# Nanobody substitutions against a bacterial NIPSNAP domain-containing protein

The surface this nanobody covers is mostly helical, with a loop along one edge and hydrophobic side chains scattered among charged ones. It belongs to the target, a bacterial NIPSNAP domain-containing protein. All structures and binding effects here are computed rather than measured, and may be mistaken.

Target sequence: MDLSAIVQDIHRLNHQLELFERKYGVMSYTFYESYISGEEPGNDAWVLDFEKWAGLYEVWRDRQQAYEDAVQHIREEQPSLSKVIQAVAA

Starting nanobody: QVQLQESGGGLVQAGGSLRLSCAASGRTPNILVMGWFRQAPGTEREFVAAINLRNLRTYYADSVKGRFTISIDKAKNTVYLQMNSLKPEDTAVYYCAATSLDQPDPDDVYWGQGTQVTVSS

Modelled complex:
Amino acid sequence: MDLSAIVQDIHRLNHQLELFERKYGVMSYTFYESYISGEEPGNDAWVLDFEKWAGLYEVWRDRQQAYEDAVQHIREEQPSLSKVIQAVAA
Amino acid sequence: QVQLQESGGGLVQAGGSLRLSCAASGRTPNILVMGWFRQAPGTEREFVAAINLRNLRTYYADSVKGRFTISIDKAKNTVYLQMNSLKPEDTAVYYCAATSLDQPDPDDVYWGQGTQVTVSS
């Protein structure tokens, strides 16, 4: 998996999560703790938003893990940040 | 880009059943949630049911709980709304809705064209 593509995805997902955070006035982590506890939306108008928000957060976590895994593989062969940056640029 | 096509609407007597279908096409792997809304003449579009495609968690409006069931056939990219014990007040145009990763604005929703459900006394 291309490291620069993962970074680009994370930035895109961060932007989408921020839009929900601004709309509802809470950070995604706080929202998600309530979501996984099974709390239903207090307003039917929020259902699509909350399901999209939760899905985006879950994808964001997956991309964070993919980033960590990709960097670990590169560092196993190239133990410096400079070499990681050079490998991504190639 | 997701396209949604509803089917299964029609005329049914009170107490009867209908099954609505919504087939999704296009970039379907990015869909996060699908659902159903309805609108009767002179009213605002109201939520009916939704299903999260990642974890299969479902939601129902109070007015349909126990009577309607939403389900998904992932192989066909199709969600269903099984509507049992229908009442005249369920008469409306039913719209399929979907949200996906490829829509950057959280307020953006893909909508189908709608299918009419008419429940007679």

Residues are numbered sequentially along each chain, not by an antibody scheme. In the starting model, the binder's CDR1 loop rests against target L48, E51, K52 and G55, and CDR2 makes polar contacts with target Y35, E51 and E58. CDR3 stretches from target Q16 to L56, while framework residues F37 and F47 cover target D44, V47 and L48. Each variant is made from the best design so far and compared with it.

1. Does L32Q in CDR1 favour binding or disfavour it? Neither, the prediction suggests. Leucine lies against target K52 and G55, whereas glutamine only grazes target E51 and G55. The leucine's packing therefore seems dispensable, but the starting design stays.

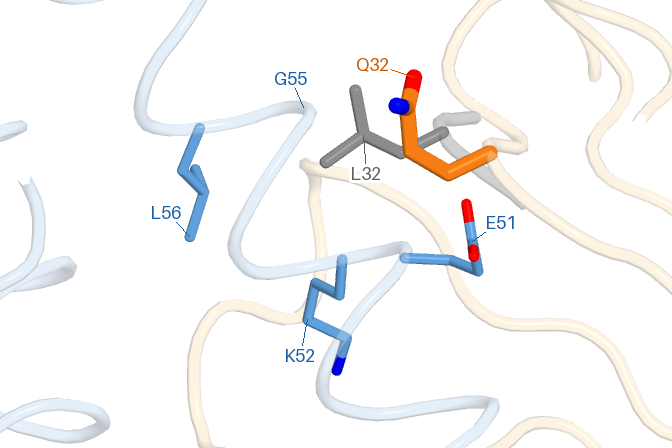
L32Q, with the old side chain in gray, the new one in orange, and target E51, K52, G55 and L56 in blue. These views use one predicted model apiece and draw its polar contacts as dashes; some don't hold up in repeat predictions, and the text doesn't count them.

2. Would R54K, N55S and R57W in CDR2, with L101D in CDR3, count as affinity maturation? No, they are predicted to erode affinity severely. The original residues supply salt bridges to target E58 and D62, hydrogen bonds to target Y35 and E39, and packing on target L56 and V59. The variant cannot be placed reliably, so its contacts are unknown. Putting a charged aspartate on a hydrophobic patch is one plausible cost, though no substitution can be singled out.

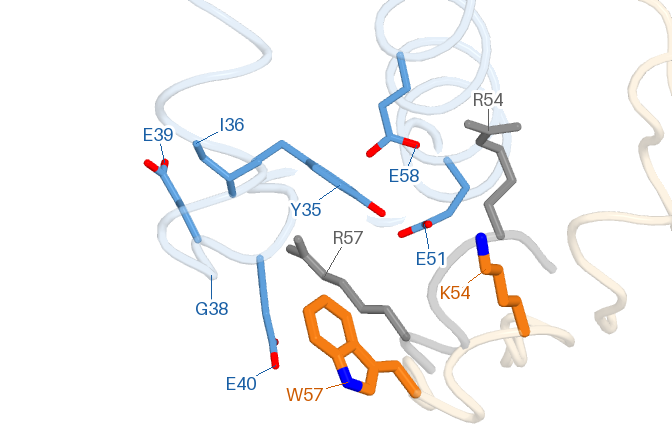
R57W and R54K, with target residues including Y35, E39 and E58.

3. What is the call on D105T in CDR3: keep, cut or indifferent? Indifferent, as predicted binding is flat. Aspartate and threonine both merely brush target K52, so removing the negative charge apparently disturbs little. The substitution is not carried forward.

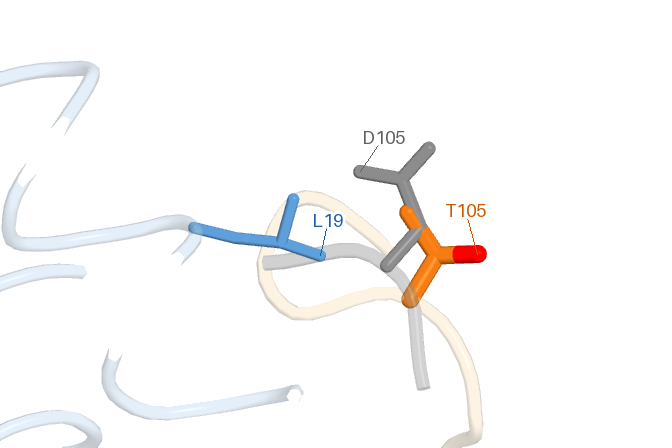
D105T, shown with target L19.

4. Would L32F, N55T, T99E and S100T, spread over all three CDRs, make binding worse or better? Neither, in the model. Binder F32 packs against target E51 and K52, position 99 trades target K52 for L48, and position 100 keeps its backbone hydrogen bond to target K52. CDR2 loses several contacts with target Y35 but gains a bond to the backbone of target G38. Gains and losses may cancel, and the set is left behind.

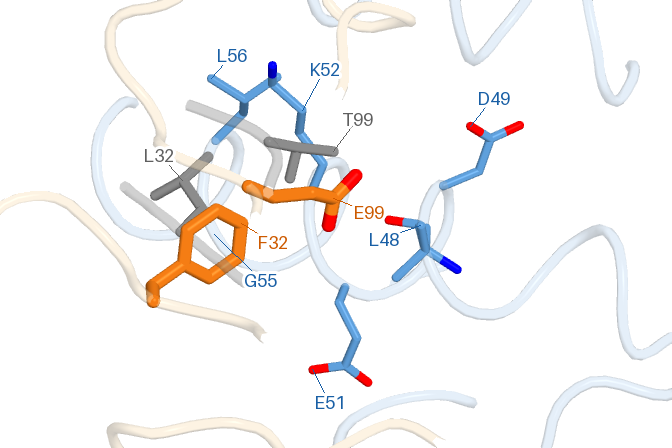
L32F and T99E, with target residues including L48, E51 and K52.

5. Should we expect T99V in CDR3 to boost binding? No, expect no real change. Valine replaces threonine's hydroxyl with a methyl group, keeping the contact with target K52 and adding one with target L48. That hydrophobic match looks sensible, yet it is not enough to displace the starting design.

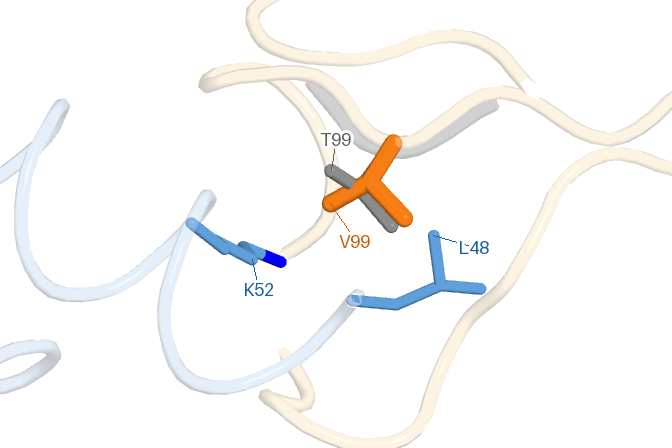
T99V beside target L48 and K52.

6. Where does L32N in CDR1 belong: stronger binder, weaker binder or no change? It is a predicted stronger binder. Leucine's packing on target K52 and G55 gives way to a hydrogen bond with the backbone of target E51. Nearby, binder T99 gains contact with target L48, and binder L101 picks up target K52 and G55 while leaving V59. Asparagine is one methylene shorter than the glutamine tried earlier, which may position its amide better. This becomes the best design so far.

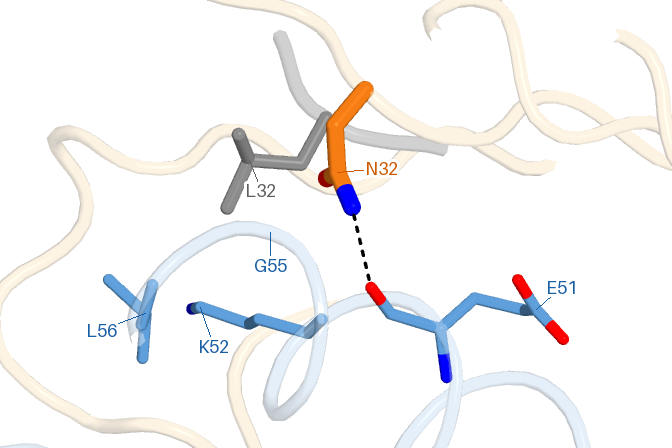
L32N beside target E51, K52, G55 and L56.

7. Do R54Y and Y59N in CDR2, with L101V and D102E in CDR3, favour binding or disfavour it? They strongly disfavour it in the prediction. Beforehand, binder R54 pairs with target E58, binder Y59 lies across target E40, P41 and V47 while hydrogen bonding to E51, and binder L101 covers target K52, G55 and L56. Binder D102 hardly reaches the target. No dependable pose emerges afterwards. Shrinking two well-packed side chains could explain this, but the four effects cannot be separated.

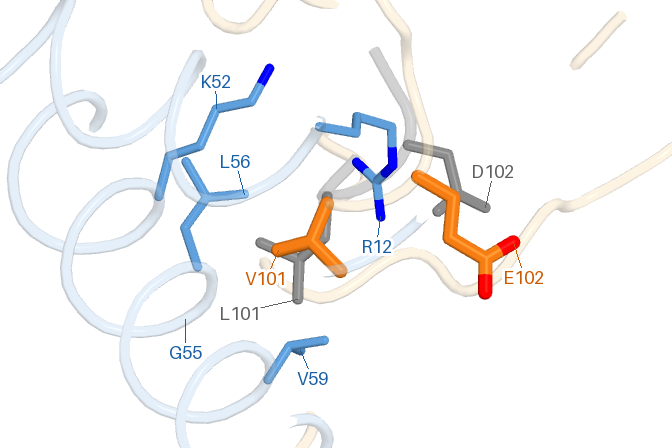
L101V and D102E, with target R12, K52, G55, L56 and V59.

8. Is R54K in CDR2 an affinity-maturing change? No, computed affinity stays flat. Lysine keeps the positive charge and forms the same salt bridge to target E58 as arginine. Arginine stays, and the result suggests that R54K alone does not account for variant 2.

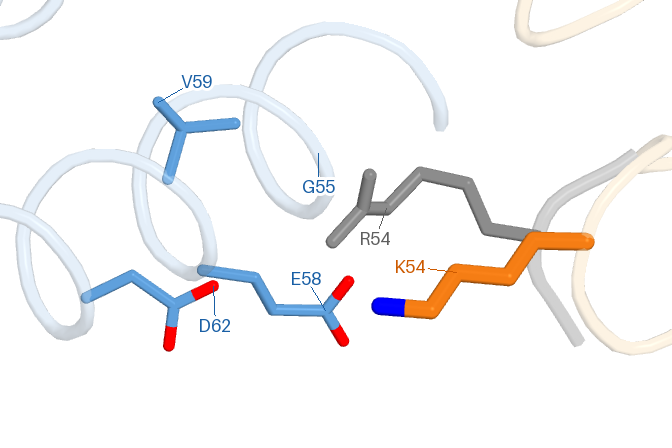
R54K, with target G55, E58, V59 and D62.

9. Is L101N in CDR3 one to keep, cut or shrug at? Cut it, because predicted binding worsens sharply. Leucine rests on target K52, G55 and L56, with its backbone bonded to target R12, while the asparagine variant has no trustworthy pose. Glycine's lack of a side chain leaves room on a helix that a neighbour can fill. Asparagine is close to leucine in size, so its polarity is the likely problem.

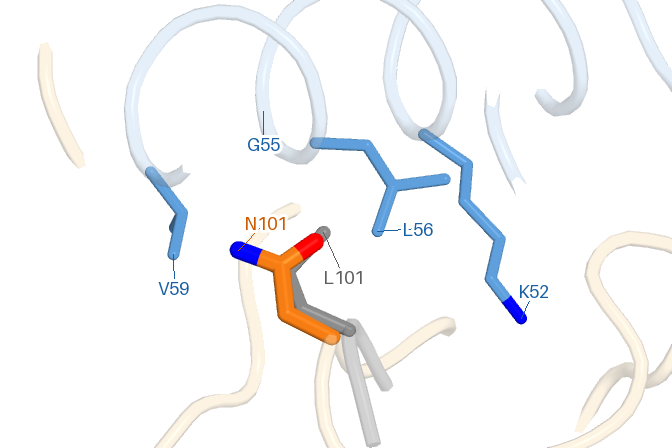
L101N, with target K52, G55, L56 and V59.

10. Would D105L in CDR3 make the nanobody bind worse or better? Neither, according to the model. In the best design so far, position 105 bonds to target K52 through its backbone, which leucine can do equally well. Binder D107 loses both a salt bridge to target K23 and an unfavourable approach to target D49, changes that may offset each other. The variant is set aside.

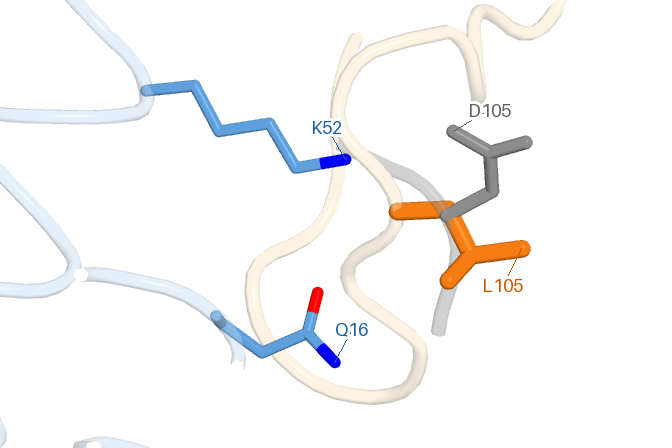
D105L, with target Q16 and K52.

11. Is L101Y likely to boost binding? No, expect a steep decline. Tyrosine keeps the packing on target G55 and L56, exchanges target K52 for V59, and adds a backbone hydrogen bond to target Q16 alongside the one to R12. These contacts do not explain so large a loss. The rigid ring may simply fit less well than leucine, which stays.

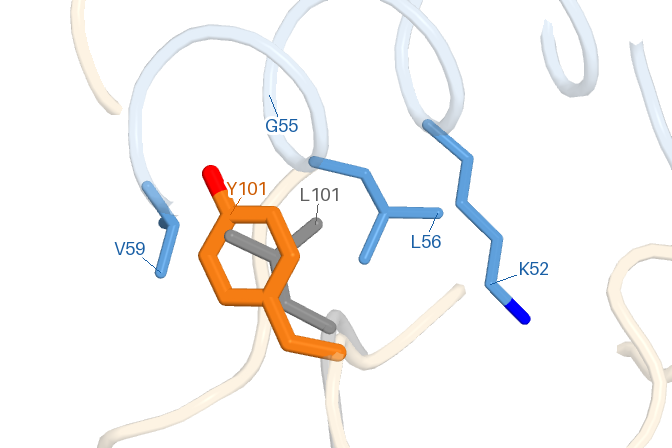
L101Y, with target K52, G55, L56 and V59.

12. Which bin suits V33T in CDR1 with T99V, Q103L and D105L in CDR3: stronger, weaker or unchanged? Stronger, by prediction. Binder T33 still touches target E51, now with a polar side chain, and binder V99 spans target L48 and K52. The backbone of binder L103 keeps its bond to target Q16 and gains one to target K52, as binder S100 loses its own. Position 105 bonds as before. T99V and D105L are each neutral in earlier variants, so the gain may come from the other two or from the combination. All four are carried forward.

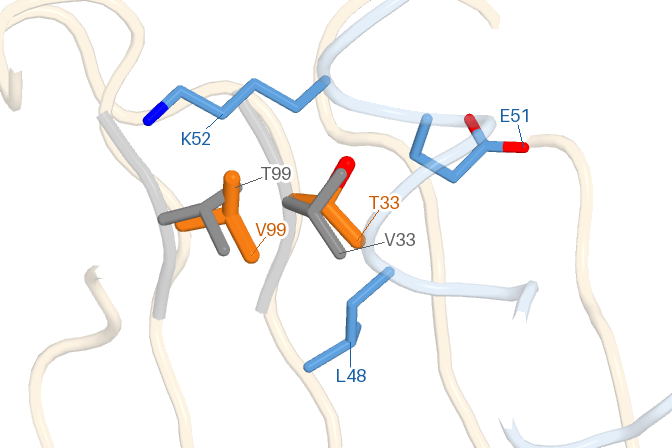
V33T and T99V, with target L48, E51 and K52.

13. Do N32F, R57K, S100D and L105G, across the three CDRs, favour binding or disfavour it? Neither, it seems from the model. Binder F32 replaces a hydrogen bond with packing on target E51 and G55, and lysine at 57 loses arginine's bonds to the backbone of target Y35 and E39. Position 100 remains peripheral, and glycine at 105 preserves the backbone bond to target K52. A new hydrogen bond from binder T33 to target E51 may help compensate for the losses. None of the four is adopted.

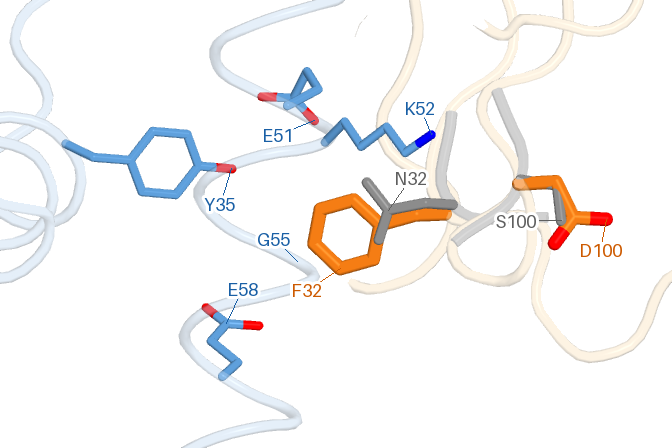
N32F and S100D, with target residues including E51, K52 and G55.

14. Would V109L in CDR3 mature affinity? No, modelled affinity holds level. Both side chains lean on target L48, and leucine's extra carbon finds no new partner. Valine appears sufficient and is retained.

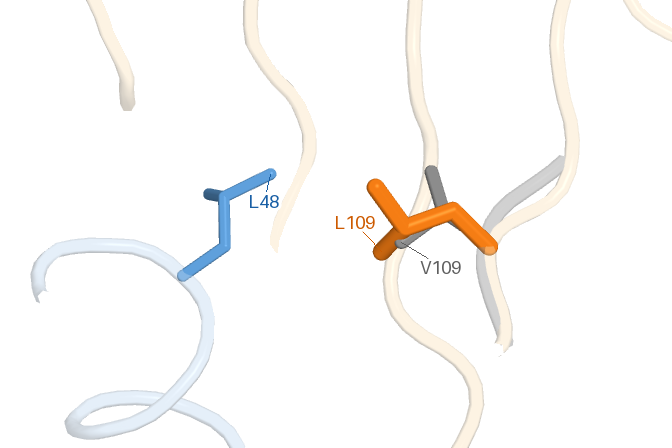
V109L beside target L48.

15. Keep, cut or indifferent for V99F in CDR3? Cut, since predicted binding falls a long way. Valine sits against target L48 and K52, whereas phenylalanine meets target E51 and K52 and the binder shifts. Binder L103 loses its backbone bonds to target Q16 and K52, and binder L101 also leaves K52. The ring is probably too bulky, and new contacts with target D9 and V59 do not make up for it.

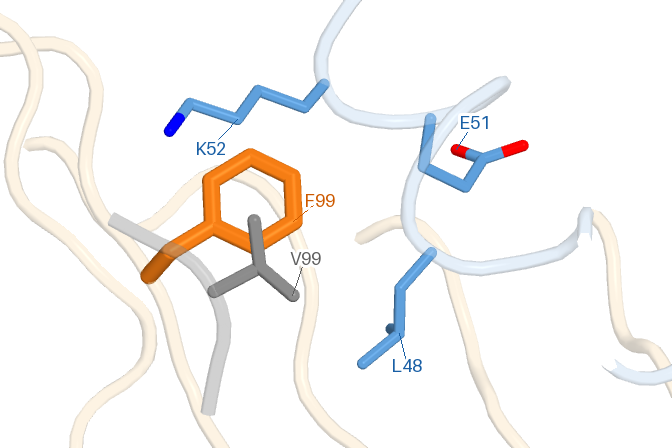
V99F, with target L48, E51 and K52.

16. Would N52I and R54F in CDR2, with V99I and D108G in CDR3, leave binding worse or better? Far worse, the calculation suggests. The CDR2 substitutions remove the groups that hydrogen bond to target Y35 and E51 and pair with target E58. Isoleucine adds bulk beside target L48, and glycine removes a negative charge near target K52 while potentially loosening the loop. With no reliable pose for the variant, any of these could contribute.

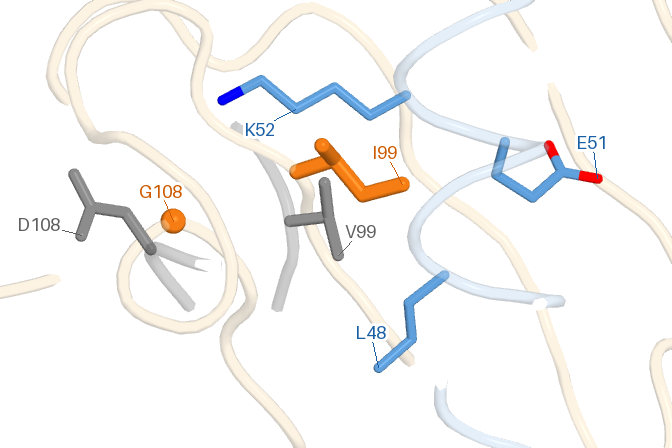
V99I and D108G, with target L48, E51 and K52.

17. Should we expect a boost from P104N in CDR3? Yes, a boost is predicted. Proline only skims target Q16 and L19, but asparagine hydrogen bonds to target R12. Binder L103 also packs against that arginine and bonds to it through the backbone, giving up target Q16 and K52. Elsewhere, binder T33 gains a bond to target E51 and binder N55 loses one to target Y35. Removing proline's constraint may let the loop settle around target R12. This is now the best design so far.

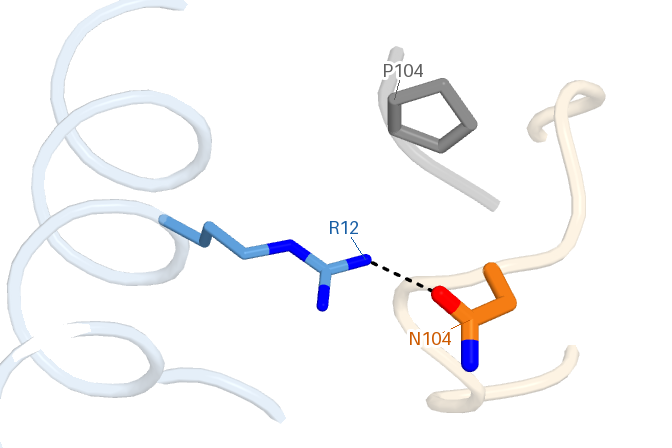
P104N beside target R12, with the old binder laid onto the new pose.

18. Does R54N in CDR2 sort as stronger, weaker or no change? No change is predicted. The salt bridge to target E58 disappears, and asparagine finds no lasting contact in its place. The bridge seems to contribute little, as is common when water competes for both charges. Arginine remains.

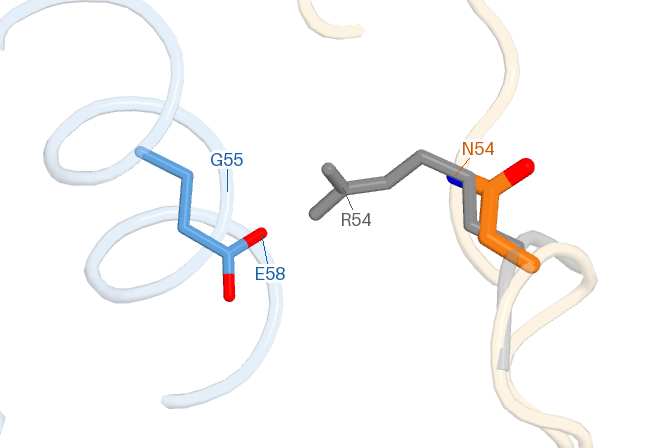
R54N, with target G55 and E58.

19. Do P29S and T33V in CDR1, with L103D and N104S in CDR3, favour binding or disfavour it? They disfavour it in the model. Position 29 has no stable contact either way. Valine at 33 gains target L48 but cannot hydrogen bond to target E51. Aspartate at 103 swaps packing on target R12 and L13 for a salt bridge to R12, while serine at 104 loses the bond to that arginine. Binder R57 also slips from target G38 and E39. The new bridge apparently cannot repay these combined losses, and the set is dropped.

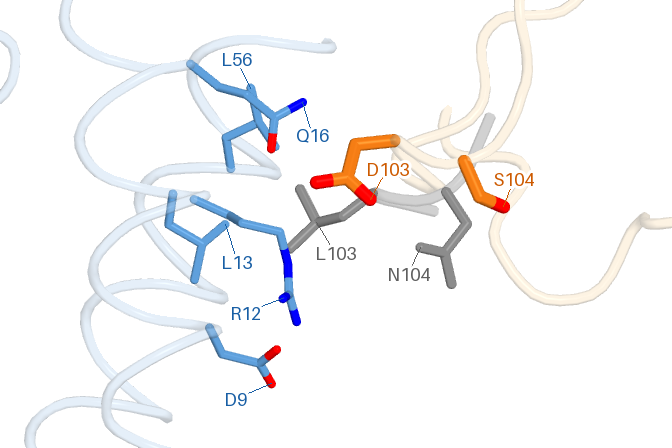
L103D and N104S, with target residues including R12, L13 and Q16.

The best design overall is variant 17, which carries L32N, V33T, T99V, Q103L, P104N and D105L. It has a confidently modelled interface and is predicted to bind far better than the starting nanobody.

Final sequence: QVQLQESGGGLVQAGGSLRLSCAASGRTPNINTMGWFRQAPGTEREFVAAINLRNLRTYYADSVKGRFTISIDKAKNTVYLQMNSLKPEDTAVYYCAAVSLDLNLPDDVYWGQGTQVTVSS

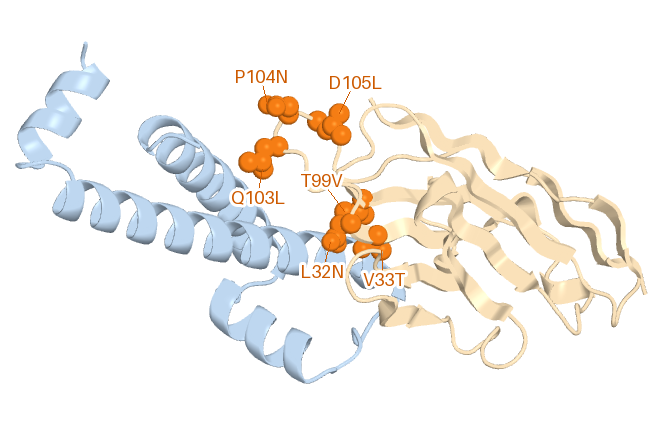
The whole final complex, with the target in pale blue, the binder in pale orange and side chains that differ from the start as orange spheres.

What does this target want from a binder? The predictions favour hydrophobic side chains of the appropriate size along the helix from target L48 to L56. Leucine suits binder position 101, where both asparagine and tyrosine are very costly. Position 99 takes a compact residue such as valine or threonine, and a phenylalanine ring is best avoided. Binder F37, F47 and V109 complete the packing around target V47 and L48, with leucine also tolerated at 109.

Around that core, the predictions favour neutral hydrogen-bonding groups. Target E51 is met by binder N32, T33, N52 and Y59, and target R12 by binder N104 and the backbone of L103. The asparagines at 32 and 104 have the clearest support, since each improves predicted binding as a single substitution. Binder N52 and Y59 change only within groups that fare badly, so keeping them is prudent, though their individual worth is untested. Positions 54 and 105 are more forgiving: the first can lose its salt bridge, and the second accepts quite different side chains.